Target: a bacterial CENP-V/GFA domain-containing protein

Target sequence: MVASISGSIQGDECIESYFFCQHCGVYTVEVYWDMFSGDEKASVHGPVSKAEGDAQVELIGQCSRPWDKKCRCPAHLSYFGESLD

Starting nanobody, numbered sequentially along its chain: QVQLVESGGGLVQAGGSLRLSCAASRRSVSNFNAAWFRQAPGKEREFVAKIRANNGATTYGDSVKGRFTISRDKGKNTVYLQMDSLKPEDTAVYYCAASTLTIDTSRESYFDYWGQGTQVTVSS

Structure prediction before any mutation:
């Protein structure tokens, strides 16, 4: 795992985790949602290009507390958007 | 469980307009990237339009650019596709889709939720 970021959006919790495959030269992104109703959704996305994955990892790296779902730093707001709790 | 339901399809004359709606069963879907895809008989499903959840940015397929507009009403958990200047080649089943992934993408494999589709038929 190269980077991970957690957020809370209208009571729903999200974790996005970036994995780089050096052999393949691409990312896999694991997305986990824990919805307020108790529903859960996990998904795996890929391949994600090196360029796009690197850009997101760099953005996440601008946050000192990427694991904190309550963080509202500029990186969190840029990553999750205006709906961030 | 998340469900997407399209509506607004039908028969329209060339040059006419239609507005498609995609209603989501869950409020949280308004936080997902949304897109419209379409599939004409005997053809592969193709990207039509997308709207990015985090900043509202829109992207369109080349064949519809300038004629179609995607929009979102977050308060109603609804995504719209306004289709203007319709052509017979726009005849297809139109699918609404949503992705839990925040990365900006047009690839259908990145979309986690899909509607059942709505038929649009454009007659000459």
């Amino acid at each position: 795992m190269v980077a991970s970021i957690s957020g809370s959006i209208q009571g729903d919790e999200c974790i996005e985790s970036y994995f780089f495959c050096q052999h393949c030269g691409v990312y896999t992104v694991e997305v986990y949602w824990d919805m307020f109703s108790g529903d859960e959704k996990a998904s795996v996305h890929g391949p994600v290009s090196k360029a796009e994955g690197d850009a997101q990892v760099e953005l996440i790296g601008q946050c000192s507390r990427p694991w904190d779902k309550k963080c509202r730093c500029p990186a969190h707001l840029s990553y999750f958007g205006e709906s961030l709790d | 469980q998340v469900q997407l339901v399209e509506s607004g399809g039908g028969l329209v004359q060339a040059g006419g307009s239609l507005r498609l709606s995609c209603a989501a069963s869950r409020r949280s879907v308004s936080n997902f990237n949304a897109a419209w895809f379409r599939q004409a008989p005997g053809k592969e499903r193709e990207f039509v339009a997308k709207i990015r959840a985090n900043n509202g940015a829109t992207t369109y397929g080349d064949s519809v650019k300038g004629r179609f507009t995607i929009s979102r009403d977050k308060g109603k958990n609804t995504v719209y596709l306004q289709m203007d200047s319709l052509k017979p080649e726009d005849t297809a089943v139109y699918y609404c889709a949503a992705s839990t992934l925040t990365i900006d993408t047009s690839r259908e494999s990145y979309f986690d939720y899909w509607g059942q589709g709505t038929q649009v038929t454009v007659s000459s």

Every structure and every effect on binding described here is a computer prediction, and none has been measured.

## Mutant 1

Problem: The edits are Y110->D and Y113->D in the binder's CDR3. Y110 rests against target G46 and V48 and hydrogen bonds to the P47 backbone, while Y113 lies against target K41. Should this pair be avoided?

Solution: Yes, predicted binding drops, and the starting design remains the incumbent. The mutant cannot be placed reliably on the target. Short, charged aspartates probably cannot cover the surface that the rings did, though either edit could be responsible.

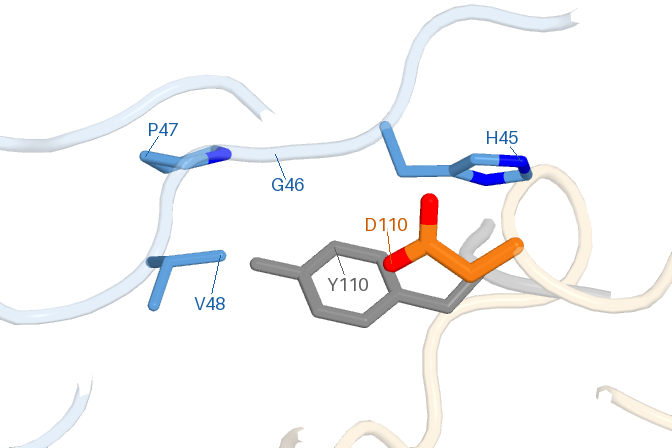
Y110->D is shown beside target H45, G46, P47 and V48, with the old side chain gray, the new one orange and target residues blue. Dashes in these pictures mark polar contacts in a single prediction; the text follows the consensus of the predictions, so the two can differ.

## Mutant 2

Problem: L101->I and I103->R change two hydrophobic CDR3 residues. L101 touches target V29, V31 and H45, and I103 touches target V48, E52 and Q56. Does this mutant gain or lose predicted affinity?

Solution: It loses predicted affinity, and neither edit is kept. No dependable binding geometry emerges. Arginine might seem a partner for target E52, but its length and charge may be unwelcome beside V48. The effect of the isoleucine cannot be separated out.

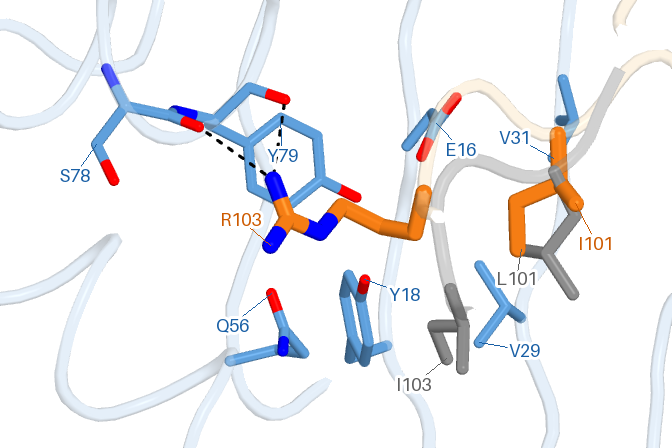
I103->R and L101->I are shown with target residues including V29, V31, Q56 and Y79.

## Mutant 3

Problem: R26->Y replaces a CDR1 arginine that hydrogen bonds to target S37 and forms a salt bridge with D39. N54->W replaces a CDR2 asparagine that hydrogen bonds to the target backbone at S78 and Y79. Do these edits compromise recognition?

Solution: Yes, predicted recognition is compromised, and the incumbent stands. The modelled complex is too uncertain to show new contacts. Bulky rings may fit poorly where polar side chains were making hydrogen bonds.

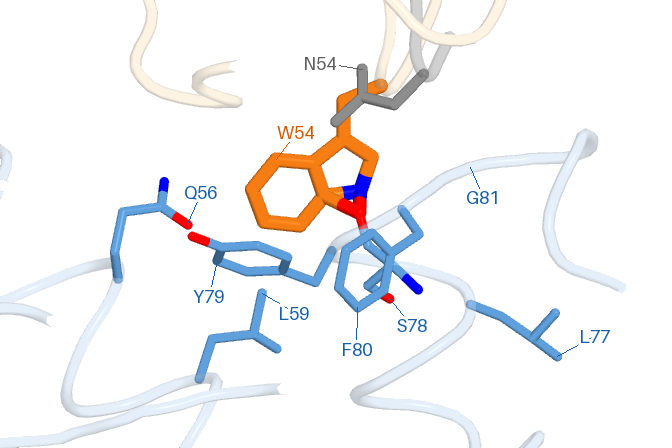
N54->W is shown near target Q56, L59 and the stretch from L77 to G81.

## Mutant 4

Problem: This mutant combines N31->I in CDR1 with T102->E in CDR3. N31 touches target I9 and hydrogen bonds to S83, while T102 sits against target E16 and Y79 and hydrogen bonds to both. How is the computed favourability of binding affected?

Solution: It goes down in the prediction, with no clear bound arrangement, so both edits are dropped. A glutamate next to target E16 would plausibly be repelled, and isoleucine cannot make the side-chain hydrogen bonds of asparagine.

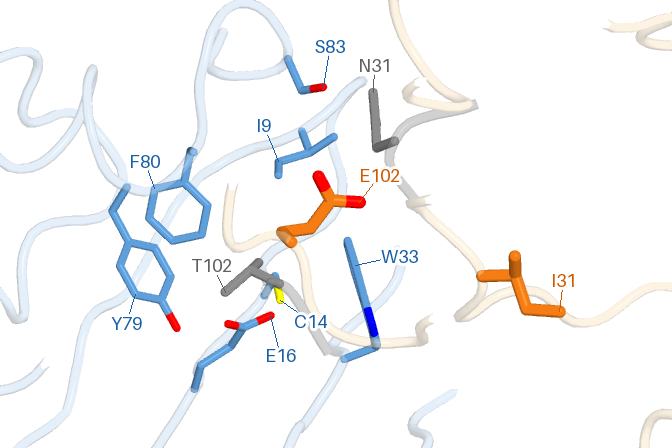
T102->E and N31->I are shown with target residues including I9, E16, Y79 and S83.

## Mutant 5

Problem: R27->Y alters a CDR1 residue that only grazes target Q10, and D112->Y alters a CDR3 residue lying against target K41. Is this mutant likely to gain or lose affinity?

Solution: It is predicted to lose affinity and is set aside. Its position on the target is unresolved. One possible cost is the removal of a negative charge beside target K41, although the edit at binder position 27 may also contribute.

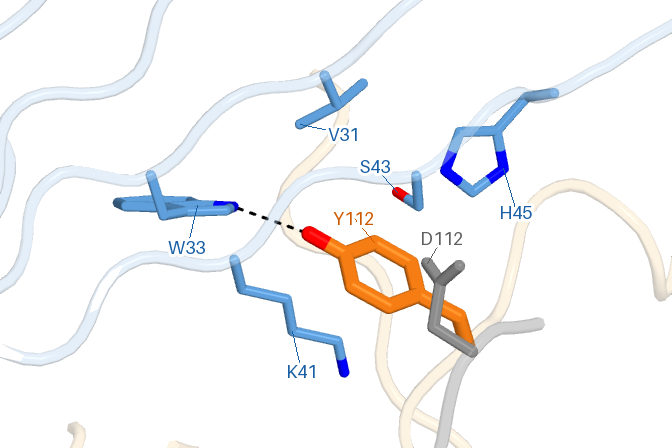
D112->Y is shown with target V31, W33, K41, S43 and H45.

## Mutant 6

Problem: The edits are N54->L and L101->Y. Binder N54 hydrogen bonds to the backbone of target S78 and Y79, and binder L101 sits on the target's strand residues V29, V31 and H45. Should this combination be avoided?

Solution: Yes, modelled binding drops, leaving the incumbent in place. There is no trustworthy structure to inspect. Leucine offers no polar side-chain group to the target backbone, and tyrosine may be too large for the patch around the valines.

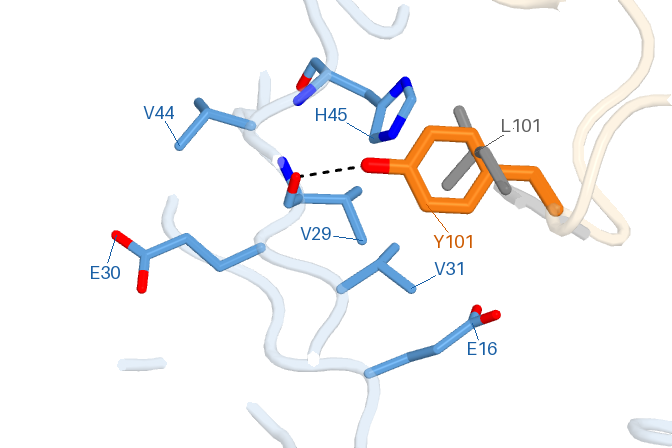
L101->Y is shown with target residues including E16, V29, V31 and H45.

## Mutant 7

Problem: R26->Q is a single edit in CDR1, where the arginine hydrogen bonds to target S37 and pairs with the charge of D39. Does the mutant gain or lose predicted affinity?

Solution: It gains a great deal of predicted affinity and becomes the incumbent. Q26 gives up the salt bridge but hydrogen bonds to both target S37 and D39. Nearby, binder R27 now meets target F36, binder S28 meets target M35, and binder N31 bonds to the backbone of target I9 instead of to S83. Binder T102 loses its packing against target E16 and its hydrogen bond to Y79. The shorter glutamine probably lets CDR1 settle more snugly, outweighing these losses.

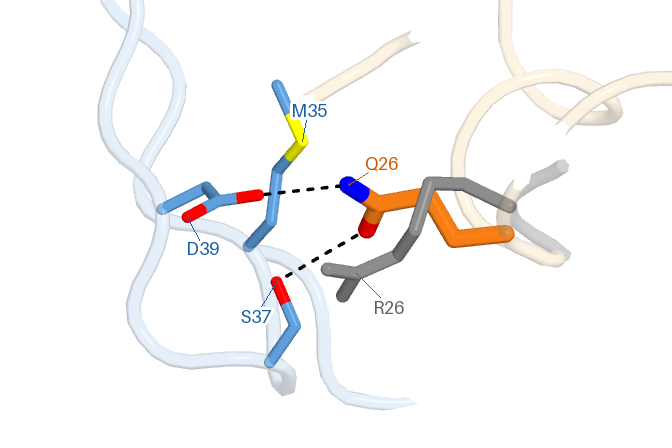
R26->Q is shown with target M35, S37 and D39.

## Mutant 8

Problem: S28->T changes a CDR1 serine that hydrogen bonds to target D12 and touches M35. T102->R changes a threonine that touches target Y79 and bonds to E16 through both backbone and side chain. Do these edits compromise recognition?

Solution: Yes, predicted recognition suffers, and neither edit is kept. R102 forms a salt bridge with target E16, lies against Y79 and F80, and bonds through its backbone to Q56. However, the binder shifts, and T28 only brushes target D12. Other contacts form, including a salt bridge from binder R27 to target D12, but binder Q26 loses its bonds to target S37 and D39, and framework V2 leaves target M35. Making room for arginine may cost more than the new charge pairs return.

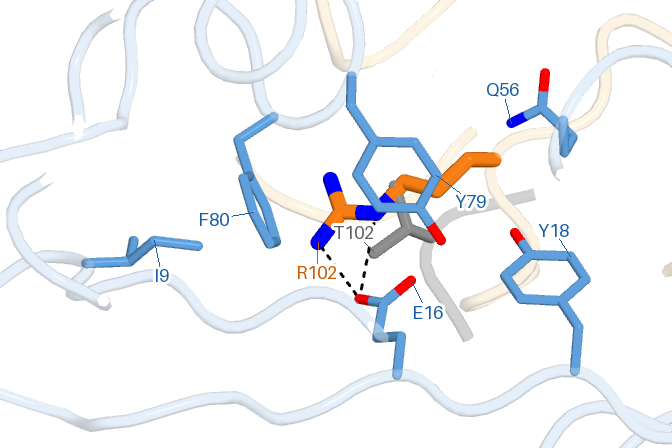
T102->R is shown with target I9, E16, Y18, Q56, Y79 and F80.

## Mutant 9

Problem: S30->V in CDR1 and R107->L in CDR3 introduce hydrophobic side chains. S30 has only glancing contact with target Q10, as does R107 with target P47. How is the computed favourability of binding affected?

Solution: Computed favourability goes down sharply, and the incumbent stays. Neither new residue keeps a consistent hold on the target. Binder R27 loses target F36, and binder N31 loses its hydrogen bonds to target I9 and D12. The edited residues' own contacts do not explain so large a fall; one or both may help to shape the loops.

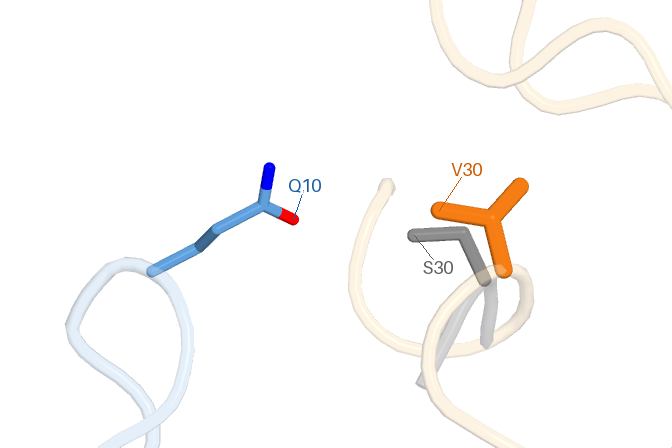
S30->V is shown beside target Q10.

## Mutant 10

Problem: The edits are N31->Y and R107->F. Binder N31 nestles against target I9 and W33 and hydrogen bonds to D12 and the I9 backbone, while binder R107 skims target P47. Is affinity likely to rise or fall?

Solution: It is predicted to fall steeply, so the mutant is discarded. No convincing complex forms in the model. Tyrosine probably cannot reproduce the close hydrogen bonding of N31, although the loss of binder R107, shared with mutant 9, could also matter.

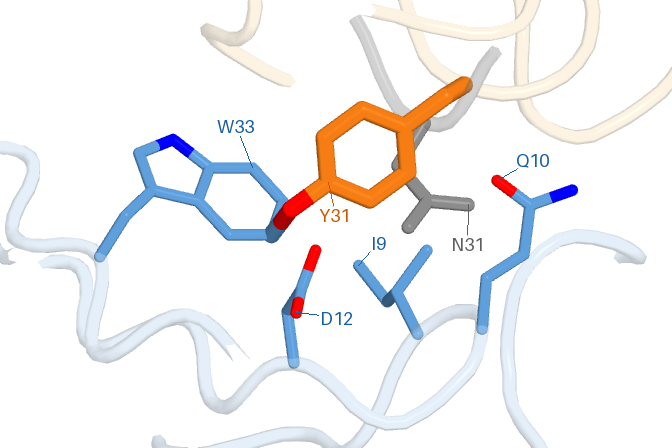
N31->Y is shown with target I9, Q10, D12 and W33.

## Mutant 11

Problem: N54->W now appears alone. In the incumbent, N54 hydrogen bonds to the backbone of target Y79 and leans on F80. Should this edit be avoided?

Solution: Yes, predicted binding drops heavily, and the incumbent is retained. The binder has no reliable placement, and this time tryptophan alone is responsible. Its broad, rigid ring probably crowds the end of the target helix while sacrificing the hydrogen bond.

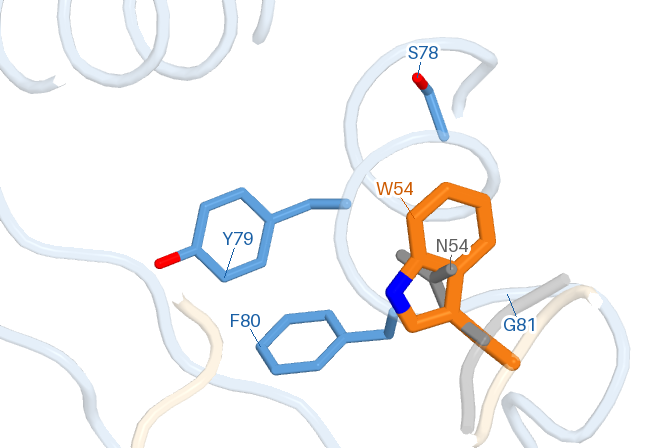
N54->W is shown with the mutant overlaid on the incumbent's pose, beside target S78, Y79, F80 and G81.

## Mutant 12

Problem: N54->K comes with L101->V. N54 contacts target F80 and the Y79 backbone, and L101 contacts target V29, V31 and H45. Does this mutant gain or lose predicted affinity?

Solution: It gains predicted affinity, and both edits pass into the new incumbent. K54 hydrogen bonds to the backbone of target S78 and still touches F80, while V101 keeps the leucine's partners. Binder Y110 adds contact with target H45, and binder I103 loses target Q56. A slender, flexible lysine may suit the exposed carbonyls at the helix end, but this pair alone cannot show which edit helps.

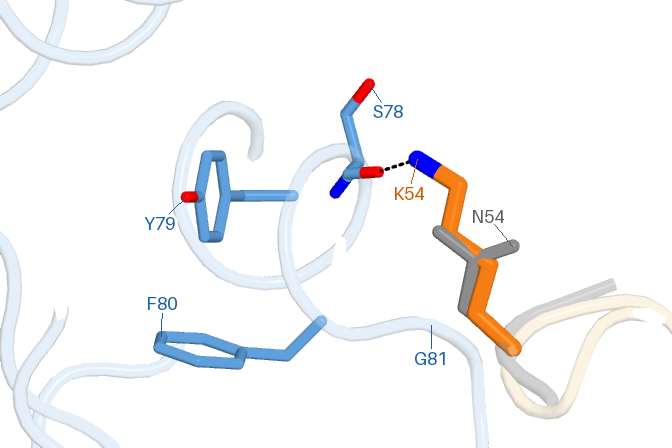
N54->K is shown with target S78, Y79, F80 and G81.

## Mutant 13

Problem: T102->F puts an aromatic ring in place of the CDR3 threonine that hydrogen bonds to target E16 and rests on Y79. Does it compromise recognition?

Solution: Yes, predicted recognition is severely compromised, and T102 stays. F102 reaches target I9, C14, E16, W33, Y79 and F80 and keeps its backbone bond to E16, while binder I103 picks up target V29. Yet the side-chain hydrogen bond is gone. The ring may bury the charge of target E16 without a partner, a penalty that wider contact would not necessarily repay.

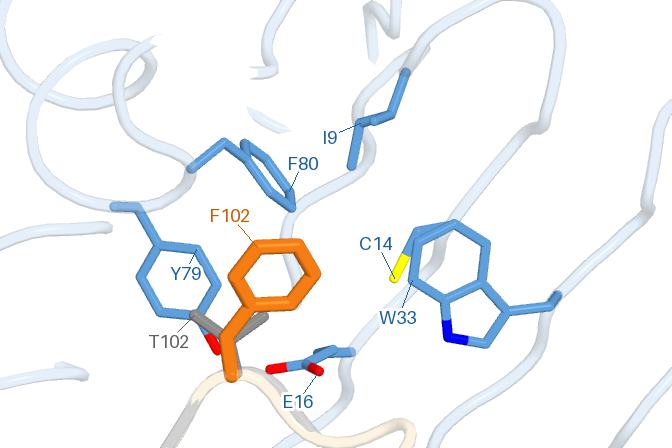
T102->F is shown with target I9, C14, E16, W33, Y79 and F80.

## Mutant 14

Problem: V101->L restores leucine where valine touches target V29, V31 and H45. Y110->H replaces a tyrosine that covers target H45, G46 and V48 and hydrogen bonds to H45 and the P47 backbone. How is the computed favourability of binding affected?

Solution: Computed favourability goes up, making this mutant the incumbent. H110 preserves the hydrogen bonds but packs against only target G46, and L101 touches target V29 and H45. Binder S109 gains a bond to the target G46 backbone, while binder R107 and I103 meet target P47 and Q56, respectively. Binder T100 loses its bond to target S43, and binder I103 leaves target Y18. The smaller ring may let CDR3 sit closer to the target loop, though the edits are not separated here.

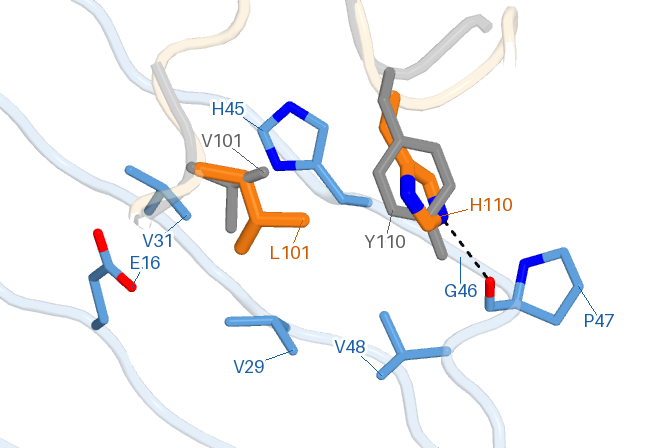
Y110->H and V101->L are shown with target residues including V29, V31, H45, G46 and P47.

## Mutant 15

Problem: H110->F exchanges one ring for another. Binder H110 lies on target G46, bonds through its backbone to H45, and also bonds to the P47 backbone. Is this mutant likely to gain or lose affinity?

Solution: Likely neither; predicted affinity roughly holds, and the incumbent keeps H110. F110 touches target G46 and V48 without those hydrogen bonds. Binder R107 and S109 lose their contacts with the target loop, while binder T100, L101 and I103 regain target S43, V31 and Y18, respectively. These exchanges appear to balance, suggesting that histidine's polarity is not essential.

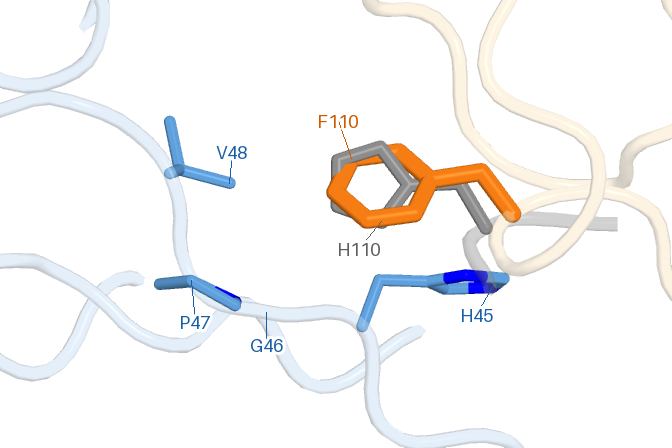
H110->F is shown with target H45, G46, P47 and V48.

## Mutant 16

Problem: Q26->Y and R27->D alter neighbours in CDR1. Q26 hydrogen bonds to target S37 and D39, while R27 bonds to the backbone of target Q10 and lies along F36. Should this pair be avoided?

Solution: Yes, predicted binding falls far below that of the incumbent, which stays. The bound arrangement becomes uncertain. Tyrosine may be too bulky to replace glutamine, and aspartate brings negative charge to a loop facing target D12 and D39.

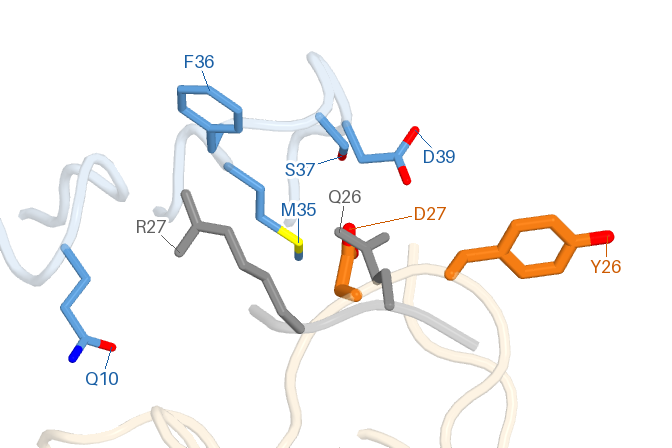
Q26->Y and R27->D are shown with the mutant overlaid on the incumbent's pose, beside target Q10, M35, F36, S37 and D39.

## Mutant 17

Problem: L101->V is made alone, shortening the CDR3 side chain that touches target V29 and H45. Does the mutant gain or lose predicted affinity?

Solution: Neither; predicted affinity is about the same, and L101 is retained. V101 touches target V29, V31 and H45. Binder T100 recovers its bond to target S43, and binder R107 loses target P47. This patch seems to accept either aliphatic residue, which points to Y110->H as the useful edit in mutant 14 and, less directly, to N54->K in mutant 12.

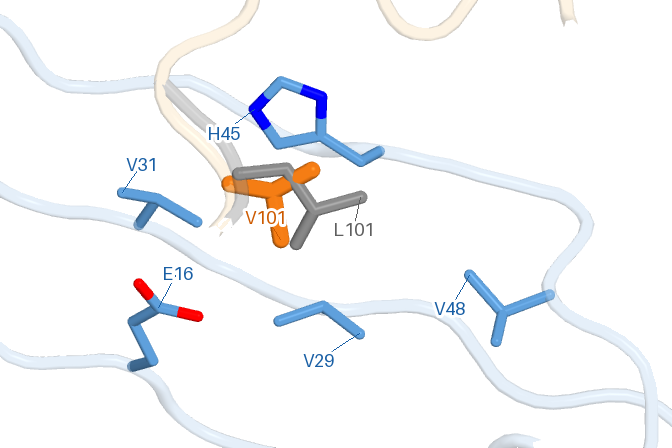
L101->V is shown with target E16, V29, V31, H45 and V48.

## What this target wants

The best design overall is mutant 14. It differs from the start by R26->Q, N54->K and Y110->H, and is predicted to bind far better, with a confidently modelled interface.

Final sequence: QVQLVESGGGLVQAGGSLRLSCAASQRSVSNFNAAWFRQAPGKEREFVAKIRAKNGATTYGDSVKGRFTISRDKGKNTVYLQMDSLKPEDTAVYYCAASTLTIDTSRESHFDYWGQGTQVTVSS

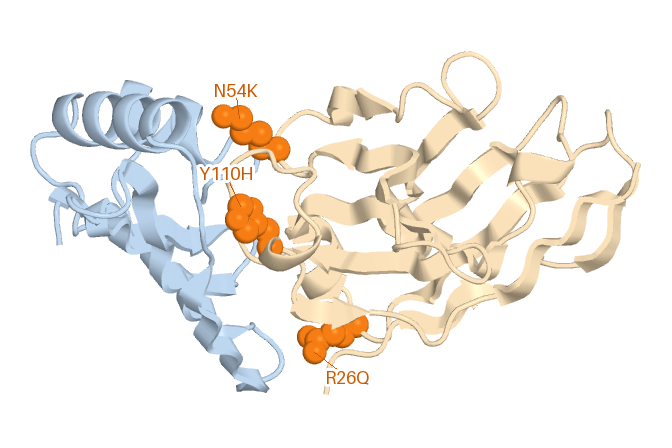
The whole final complex is shown with the target pale blue, the binder pale orange and the side chains that differ from the start as orange spheres.

In CDR1, the predictions favour neutral hydrogen-bonding side chains opposite the target's aspartates. The clearest case is glutamine at position 26, facing target S37 and D39. Binder S28 and N31 bond to target D12, while binder R27 and F32 cover target F36 and W33, respectively. In CDR2, the predictions lean towards a flexible hydrogen-bond donor, lysine, at position 54 beside target S78 and F80.

In CDR3, they favour leucine or valine at 101 against target V29 and H45, a small polar threonine at 102 for target E16, and keeping isoleucine at 103 beside target V48. Histidine or phenylalanine serves at 110 over target G46, and binder D112 and Y113 remain against target K41.

The predictions argue most directly against tryptophan at binder position 54 and phenylalanine at 102. With less certainty, because the edits come in pairs, they disfavour tyrosine at 26, 31 or 101, either charge at 102, aspartate in place of the rings at 110 and 113, and hydrophobic replacements for binder S30 and R107. Extra contacts or a new salt bridge do not by themselves improve predicted binding to this target.